# Reading a minibinder's interface with an acetyltransferase

Our starting design is a 94-residue minibinder that lays its second and third helices across a GNAT family N-acetyltransferase from Methanomicrobiales.

Target sequence: MVLHIRTADTQDLPILLSLYRDMHDHDEAGEEELLKAWNEIMENPAIFPFILEVNSVPVSSCMFILIPNLSRGARPFGIIENVVTGKEFRNKGYGTALISHVLELAWKKNCYKVMLLSGRKSEAVFRFYEQAGFVRGEKEGFIAYPP

Starting binder: GDKKEEFKKLLKELEEELSEEFKKLSKILLKENASEEEIIIFFFKLERRVRREVKERFKKFNPDPDVIDSIIRNAEIELYRRMRELLKELKEKK

Modelled complex:
Amino acid sequence: MVLHIRTADTQDLPILLSLYRDMHDHDEAGEEELLKAWNEIMENPAIFPFILEVNSVPVSSCMFILIPNLSRGARPFGIIENVVTGKEFRNKGYGTALISHVLELAWKKNCYKVMLLSGRKSEAVFRFYEQAGFVRGEKEGFIAYPP
Amino acid sequence: GDKKEEFKKLLKELEEELSEEFKKLSKILLKENASEEEIIIFFFKLERRVRREVKERFKKFNPDPDVIDSIIRNAEIELYRRMRELLKELKEKK
């Protein structure tokens, strides 16, 4: 068994969309919209779409966003979105390995923090993120949706 | 049972059909010197069709949804591997 973590390349779009169907709140978009968004992601140096592979098969993914910052000694911070592990690959530590790898990279990039919001609020999800190094309850989260 | 063997036969038939369709279509894509974007769009459309066909063909067995999702995921993984091989082959021609 070979575990490998890398950033996605342009060829990963179909398998990433396959994994995304296992996200809690996933909606399907049209192919033209997806390709446009994908190209924008691939061209943005602040966005790191990470993939964990097992024997060259992508099984887990998240998107890390590195944000330049003028405060906190001009140290950047990060945001993680779109955390997903395919249903068939869950409960094998892949999500934890992926998130831990992303945090290590963030610290090497001198981030003073990395943040995420979880739509799922089960104790298992809370334990998952806490085991990866996150602390719950440090800030209040606010979300606005379009009217 | 008889239904279990019918299920396995249908799964094998699906896998063979996809393999043959992929062979035909990759020859066309190579001959036309398709762009990376064109190949990605093609595989995206093929993935959607495969999902639809799996759901339709296996409907009569009233299968566990997790079994259907697994069949679809395995097909998508195979398509991903074949797409990357095709794109590598096109890159090596240059």

Binder helix 2 rests against the target's helical residues from Thr10 to Leu35. Helix 3 runs from the target's Lys87 loop, past Ser18, to Gln11 and the nearby strands. Every structure and binding change here is a computational prediction, not an observation. Each mutant carries replacements in the binder and is compared with the baseline, the leading design at that point.

## 1. Ile40Arg, Asp66Glu, Ile77Thr and Tyr80Asn

What happens when Ile40Arg in helix 2 joins Asp66Glu, Ile77Thr and Tyr80Asn in helix 3?

Result: Computed binding goes down sharply, and the mutant cannot be placed reliably. In the baseline, Ile40, Ile77 and Tyr80 cover target residues including Leu13, Val57 and Ile15, while Asp66 pairs with target Lys87. Making so much greasy surface polar probably hurts, but no single replacement can be blamed.

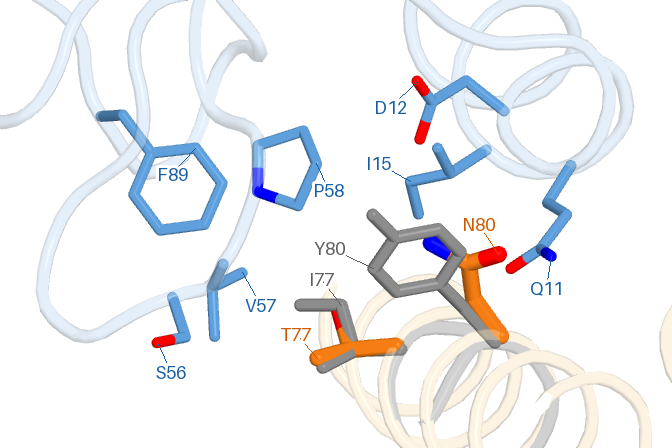
Tyr80Asn and Ile77Thr, overlaid on the earlier pose near target Asp12, Ile15 and Val57, with old side chains gray, new ones orange and target residues blue. The close-ups each come from a single predicted structure, whose polar contacts are dashed; the discussion ignores those that don't recur across predictions.

## 2. Glu37Gln

Does it matter if Glu37Gln removes a charge from helix 2?

Result: Computed binding holds about level. Glu37 has no lasting contact with the target, and although the glutamine reaches target Leu35, that touch seems worth little. We keep Glu37.

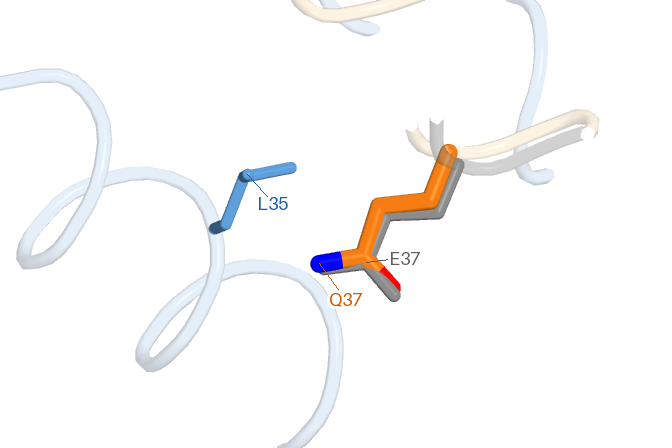
Glu37Gln beside target Leu35.

## 3. Ile41Lys

How does helix 2 respond to the charge added by Ile41Lys?

Result: There is little change in computed binding. Lysine leans on target Leu35 as isoleucine does, so its hydrocarbon stem can probably do the same job. The baseline stands.

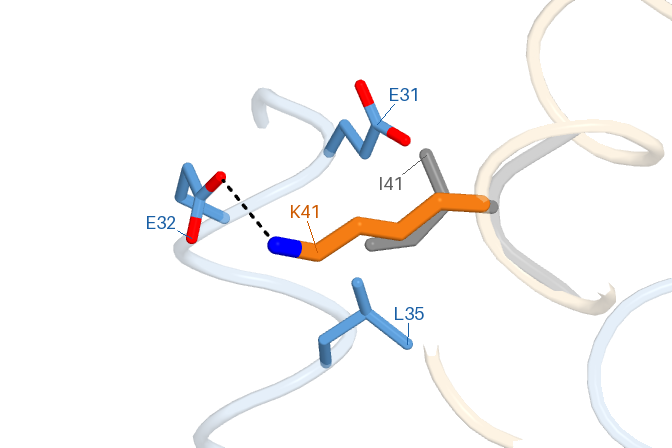
Ile41Lys with target Glu31, Glu32 and Leu35.

## 4. Glu47Gln

What does Glu47Gln, an acid turned amide in helix 2, do?

Result: Computed binding goes up. Glutamine keeps the contact with target Pro14 and adds a hydrogen bond to its backbone. An amide can donate to a backbone carbonyl where a charged carboxylate cannot, which may explain the gain. Binder Arg48 also picks up a salt bridge to target Glu31. Gln47 enters the baseline.

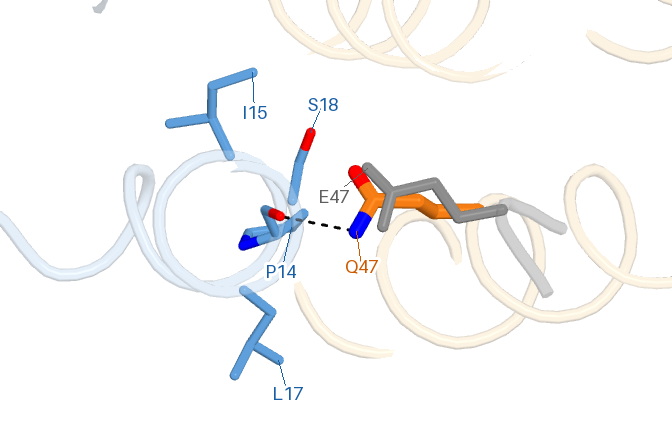
Glu47Gln near target Pro14, Leu17 and Ser18.

## 5. Glu36Asp, Glu76Gln, Arg81Lys and Met83Leu

What do the modest-looking replacements Glu36Asp, Glu76Gln, Arg81Lys and Met83Leu add up to?

Result: Computed binding goes down a long way. The shorter Asp36 loses the hydrogen bonds to target Thr10 and Gln11. Gln76 still bonds to target Ser18 but has no charge to pair with target Arg21. Leu83 only grazes target Gln11, and position 81 is marginal with either side chain. The lost charge pair is a suspect, though this mutant cannot isolate it.

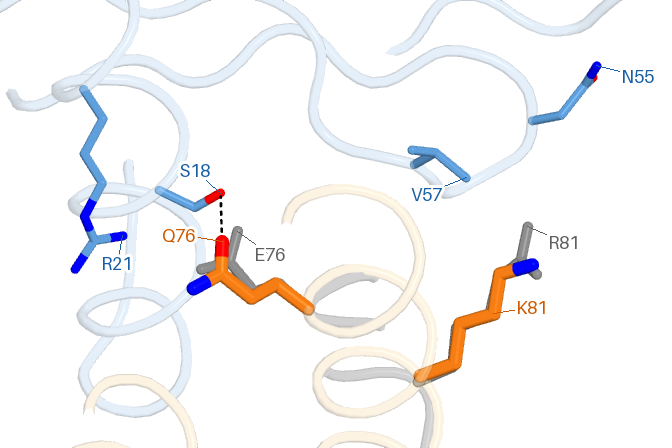
Glu76Gln and Arg81Lys with target Ser18, Arg21, Asn55 and Val57.

## 6. Glu76Arg

What follows when Glu76Arg reverses a charge in helix 3?

Result: Computed binding goes down steeply, and no dependable pose emerges. Glu76 hydrogen-bonds to target Ser18 and pairs with target Arg21. Arginine here would put positive beside positive, so repulsion is a likely cause.

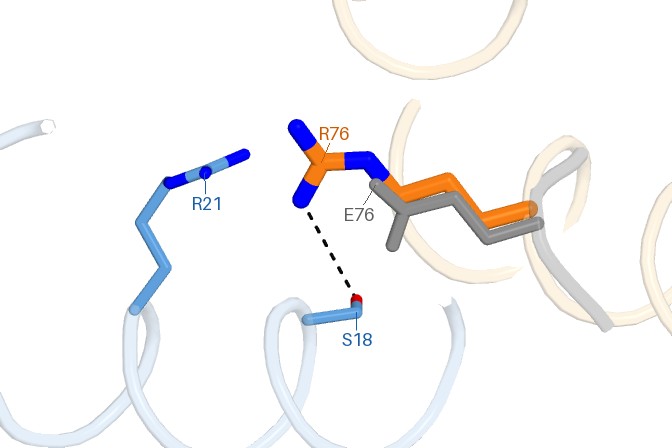
Glu76Arg with target Ser18 and Arg21.

## 7. Tyr80Leu

How does Tyr80Leu, trading a ring for an aliphatic side chain in helix 3, fare?

Result: Down goes computed binding, by a wide margin. Leucine still meets target Ile15 and Pro58, but cannot make tyrosine's hydrogen bonds to target Arg6 and Asp12. Binder Arg84 also lets go of target Asp9 and pairs with Glu53. This site appears to want both a broad nonpolar surface and a polar tip.

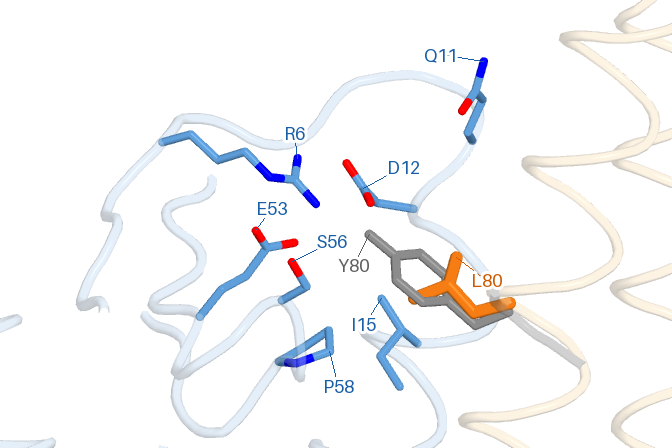
Tyr80Leu among target Arg6, Asp12, Ile15 and Pro58.

## 8. Leu87Ile

What comes of Leu87Ile, which shifts a branch point late in helix 3?

Result: Computed binding goes up. Either side chain rests against target Gln11, and binder Arg84 actually loses its hydrogen bond to that residue, so the contacts do not explain the gain. Ile87 joins Gln47 in the baseline.

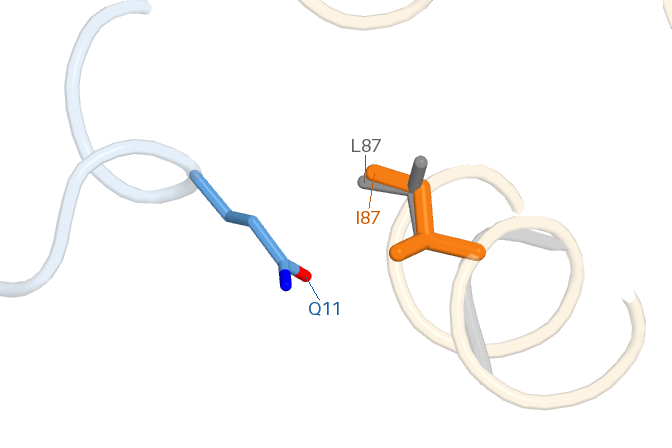
Leu87Ile beside target Gln11.

## 9. Glu36Asp, Asp66Tyr, Asp69Asn and Arg73Lys

Where do Glu36Asp in helix 2 and Asp66Tyr, Asp69Asn and Arg73Lys in helix 3 take us?

Result: Computed binding goes down heavily. Positions 66 and 69 lose their salt bridges to target Lys87, and Asp36 again falls short of the target. Lys73 still pairs with target Asp22 and Glu88, but lacks arginine's hydrogen bonds to Ser18 and its contact with Leu19. Charge alone may not replace the broad guanidinium group, although these losses cannot be weighed separately.

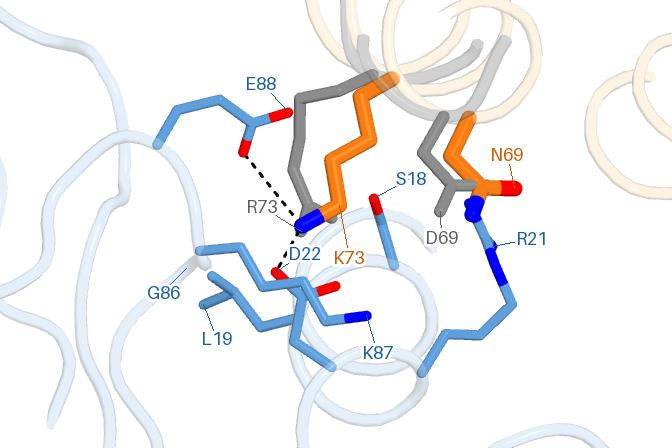
Arg73Lys and Asp69Asn with target Ser18, Asp22, Lys87 and Glu88.

## 10. Phe44Asp

What happens when Phe44Asp puts an acid in the middle of helix 2?

Result: Computed binding goes down. Phenylalanine lies against target Leu17, Glu31 and Leu34, and aspartate gives these up for a salt bridge to target Arg21. The new pair apparently does not repay the lost nonpolar cover. We keep Phe44.

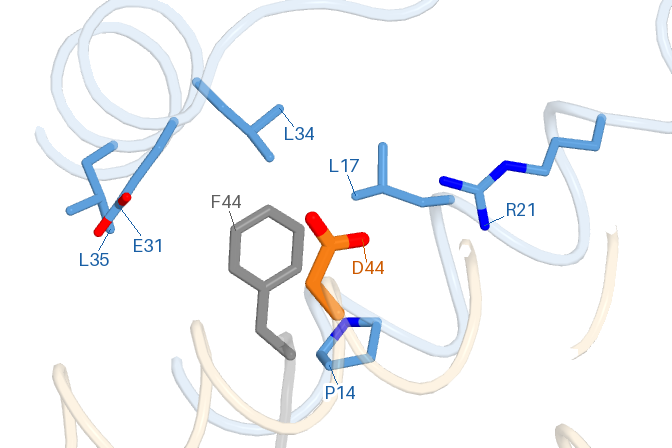
Phe44Asp near target Leu17, Arg21, Glu31 and Leu34.

## 11. Phe44Asn, Arg73Val, Ile77Met and Arg84Gln

How do Phe44Asn, Arg73Val, Ile77Met and Arg84Gln behave together?

Result: Computed binding goes down drastically, leaving the pose uncertain. The mutant removes the ring beside target Leu17, the arginines that pair with target Asp22, Glu88, Asp9 and Asp12, and the isoleucine against target Val57. Disturbing both helices at once is plausibly too much, but the share of each replacement is unknown.

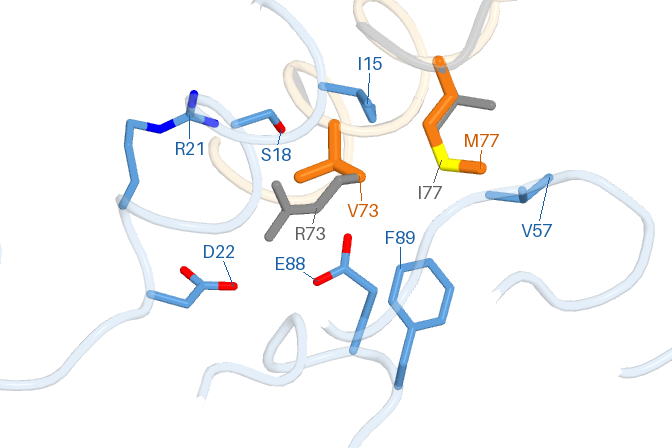
Arg73Val and Ile77Met, overlaid on the earlier pose near target Ser18, Asp22, Val57 and Glu88.

## 12. Arg84Lys

What is the effect of Arg84Lys, one base for another in helix 3?

Result: This time computed binding goes down. Arginine forms salt bridges with target Asp9 and Asp12 and lies against Gln11. Lysine loses these while remaining near the like charge of target Arg6. Its shorter reach probably leaves the repulsion without the compensation. Arg84 stays in the baseline.

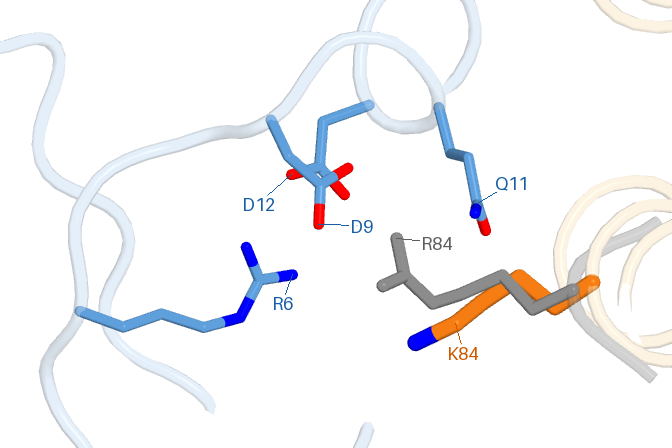
Arg84Lys with target Arg6, Asp9, Gln11 and Asp12.

## 13. Glu76Arg

What does Glu76Arg do in the baseline that now carries Ile87?

Result: Once more, computed binding goes down sharply. A pose is available here, and in it Arg76 touches target Ser18 without the hydrogen bond or the salt bridge to target Arg21. Binder Arg73 loses its own hydrogen bonds to Ser18, suggesting that the reversal unsettles its neighbours too.

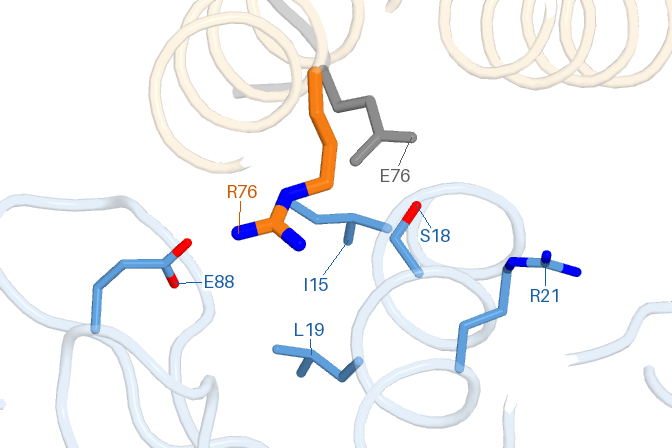
Glu76Arg near target Ser18, Leu19, Arg21 and Glu88.

## 14. Lys45Gln, Gln47Leu, Arg48Leu and Glu76Arg

What if Glu76Arg comes with Lys45Gln, Gln47Leu and Arg48Leu in helix 2?

Result: Computed binding goes down greatly, with no trustworthy placement. Leucines can make neither Gln47's hydrogen bond to target Pro14 nor Arg48's salt bridge to target Glu31, which Lys45 also touches. Since Glu76Arg is so costly alone, we learn little about the others.

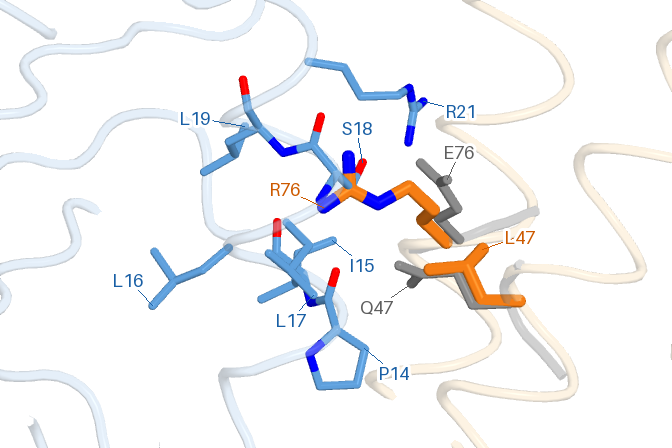
Glu76Arg and Gln47Leu, overlaid on the earlier pose near target Pro14, Ser18 and Arg21.

## 15. Ile40Lys, Arg51Gln, Arg81Glu and Arg84Lys

How does the binder take Ile40Lys and Arg51Gln in helix 2 with Arg81Glu and Arg84Lys in helix 3?

Result: Computed binding goes far down, and the binder's position is unresolved. In the baseline, Ile40 sits against target Thr10 and Gln11, Arg51 pairs with target Glu28, and Arg81 scarcely reaches the target. Arg84Lys is costly alone. Both mutants with a positive charge at 40 lose their pose, which is suggestive, but neither isolates it.

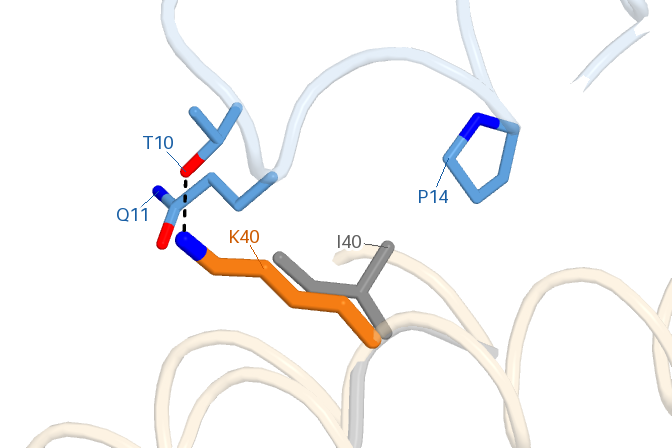
Ile40Lys with target Thr10, Gln11 and Pro14.

## 16. Glu36Asp, Phe44Ile, Arg51Glu and Arg84Lys

What is the net effect of Glu36Asp, Phe44Ile, Arg51Glu and Arg84Lys?

Result: Computed binding stays roughly where it is. Asp36 and Lys84 lose their polar partners as before, and Glu51 only brushes target Arg21. Ile44 gives up target Leu34 but keeps Leu17 and Glu31 and adds Leu13 and Pro14. This wider contact may offset the losses, as might removing a positive charge beside target Arg21. The baseline is unchanged.

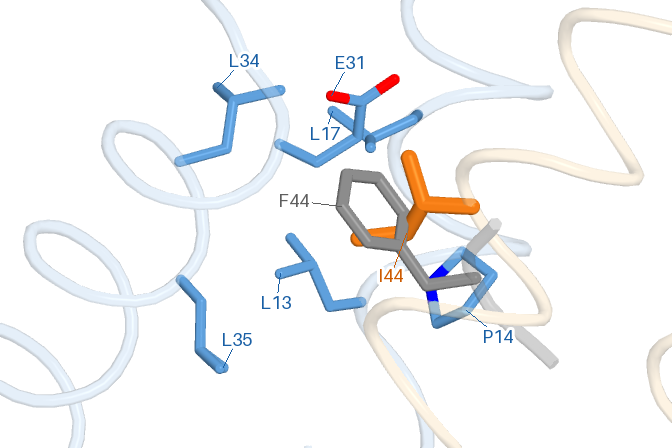
Phe44Ile among target Leu13, Pro14, Leu17 and Leu34.

## 17. Glu36Gln, Phe44Ile, Glu76Asp and Arg84Lys

And what happens with Glu36Gln, Phe44Ile, Glu76Asp and Arg84Lys?

Result: Computed binding goes up. Ile44 again spans target Leu13, Pro14, Leu17 and Glu31. Asp76 preserves the hydrogen bond to target Ser18 and the salt bridge to Arg21, while Gln36 and Lys84 only skim the target. Binder Arg48 and Arg51 now pair with target Asp27. A snugger fit may outweigh the lost bonds, but the credit belongs to the set, which carries forward whole.

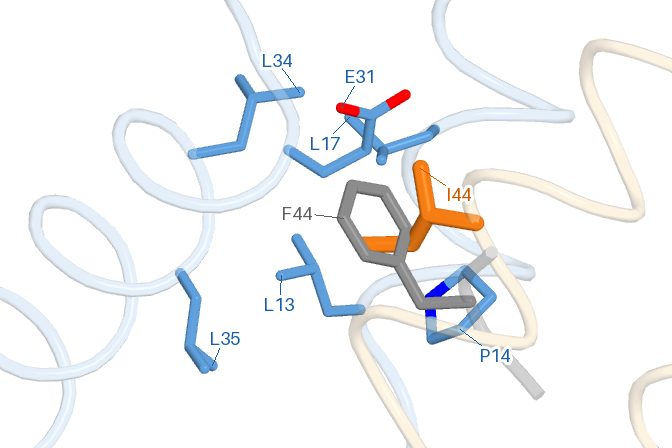
Phe44Ile with target Leu13, Pro14, Leu17 and Glu31.

## The resulting design

Mutant 17 is the best overall, with computed binding far above the start and a confidently predicted interface. It carries Glu36Gln, Phe44Ile, Glu47Gln, Glu76Asp, Arg84Lys and Leu87Ile.

Final binder: GDKKEEFKKLLKELEEELSEEFKKLSKILLKENASQEEIIIFFIKLQRRVRREVKERFKKFNPDPDVIDSIIRNADIELYRRMKELIKELKEKK

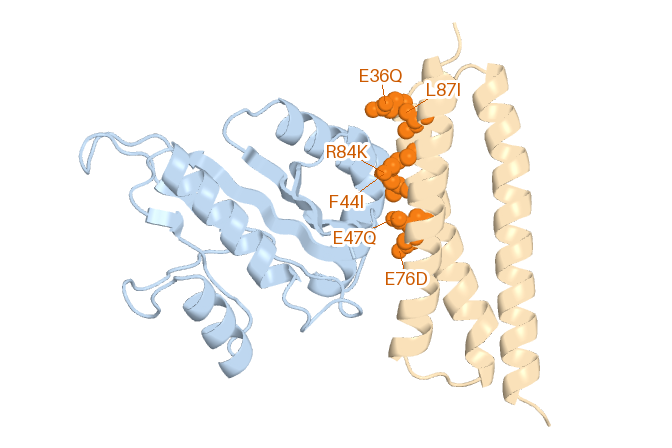
The whole final complex, with the target pale blue, the binder pale orange and the side chains changed from the start as orange spheres.

## What does this target want?

On binder helix 2, the predictions favor a nonpolar side chain at 44 over target Leu17, and an amide at 47 for the backbone of target Pro14. Ile40 adds to this patch, though it is never tested alone. Positions 37 and 41 tolerate the replacements tried.

On helix 3, they favor an acid at 76 for target Ser18 and Arg21, tyrosine at 80 between target Arg6, Asp12 and Ile15, and isoleucine over leucine at 87. Evidence for keeping Arg73 and the aspartates at 66 and 69 comes only from combined mutants. At 84, arginine beats lysine in isolation, even though the best design carries lysine.

The predictions argue against a positive charge at 76, an aspartate on the nonpolar patch at 44, and giving up the hydrogen-bonding ring at 80.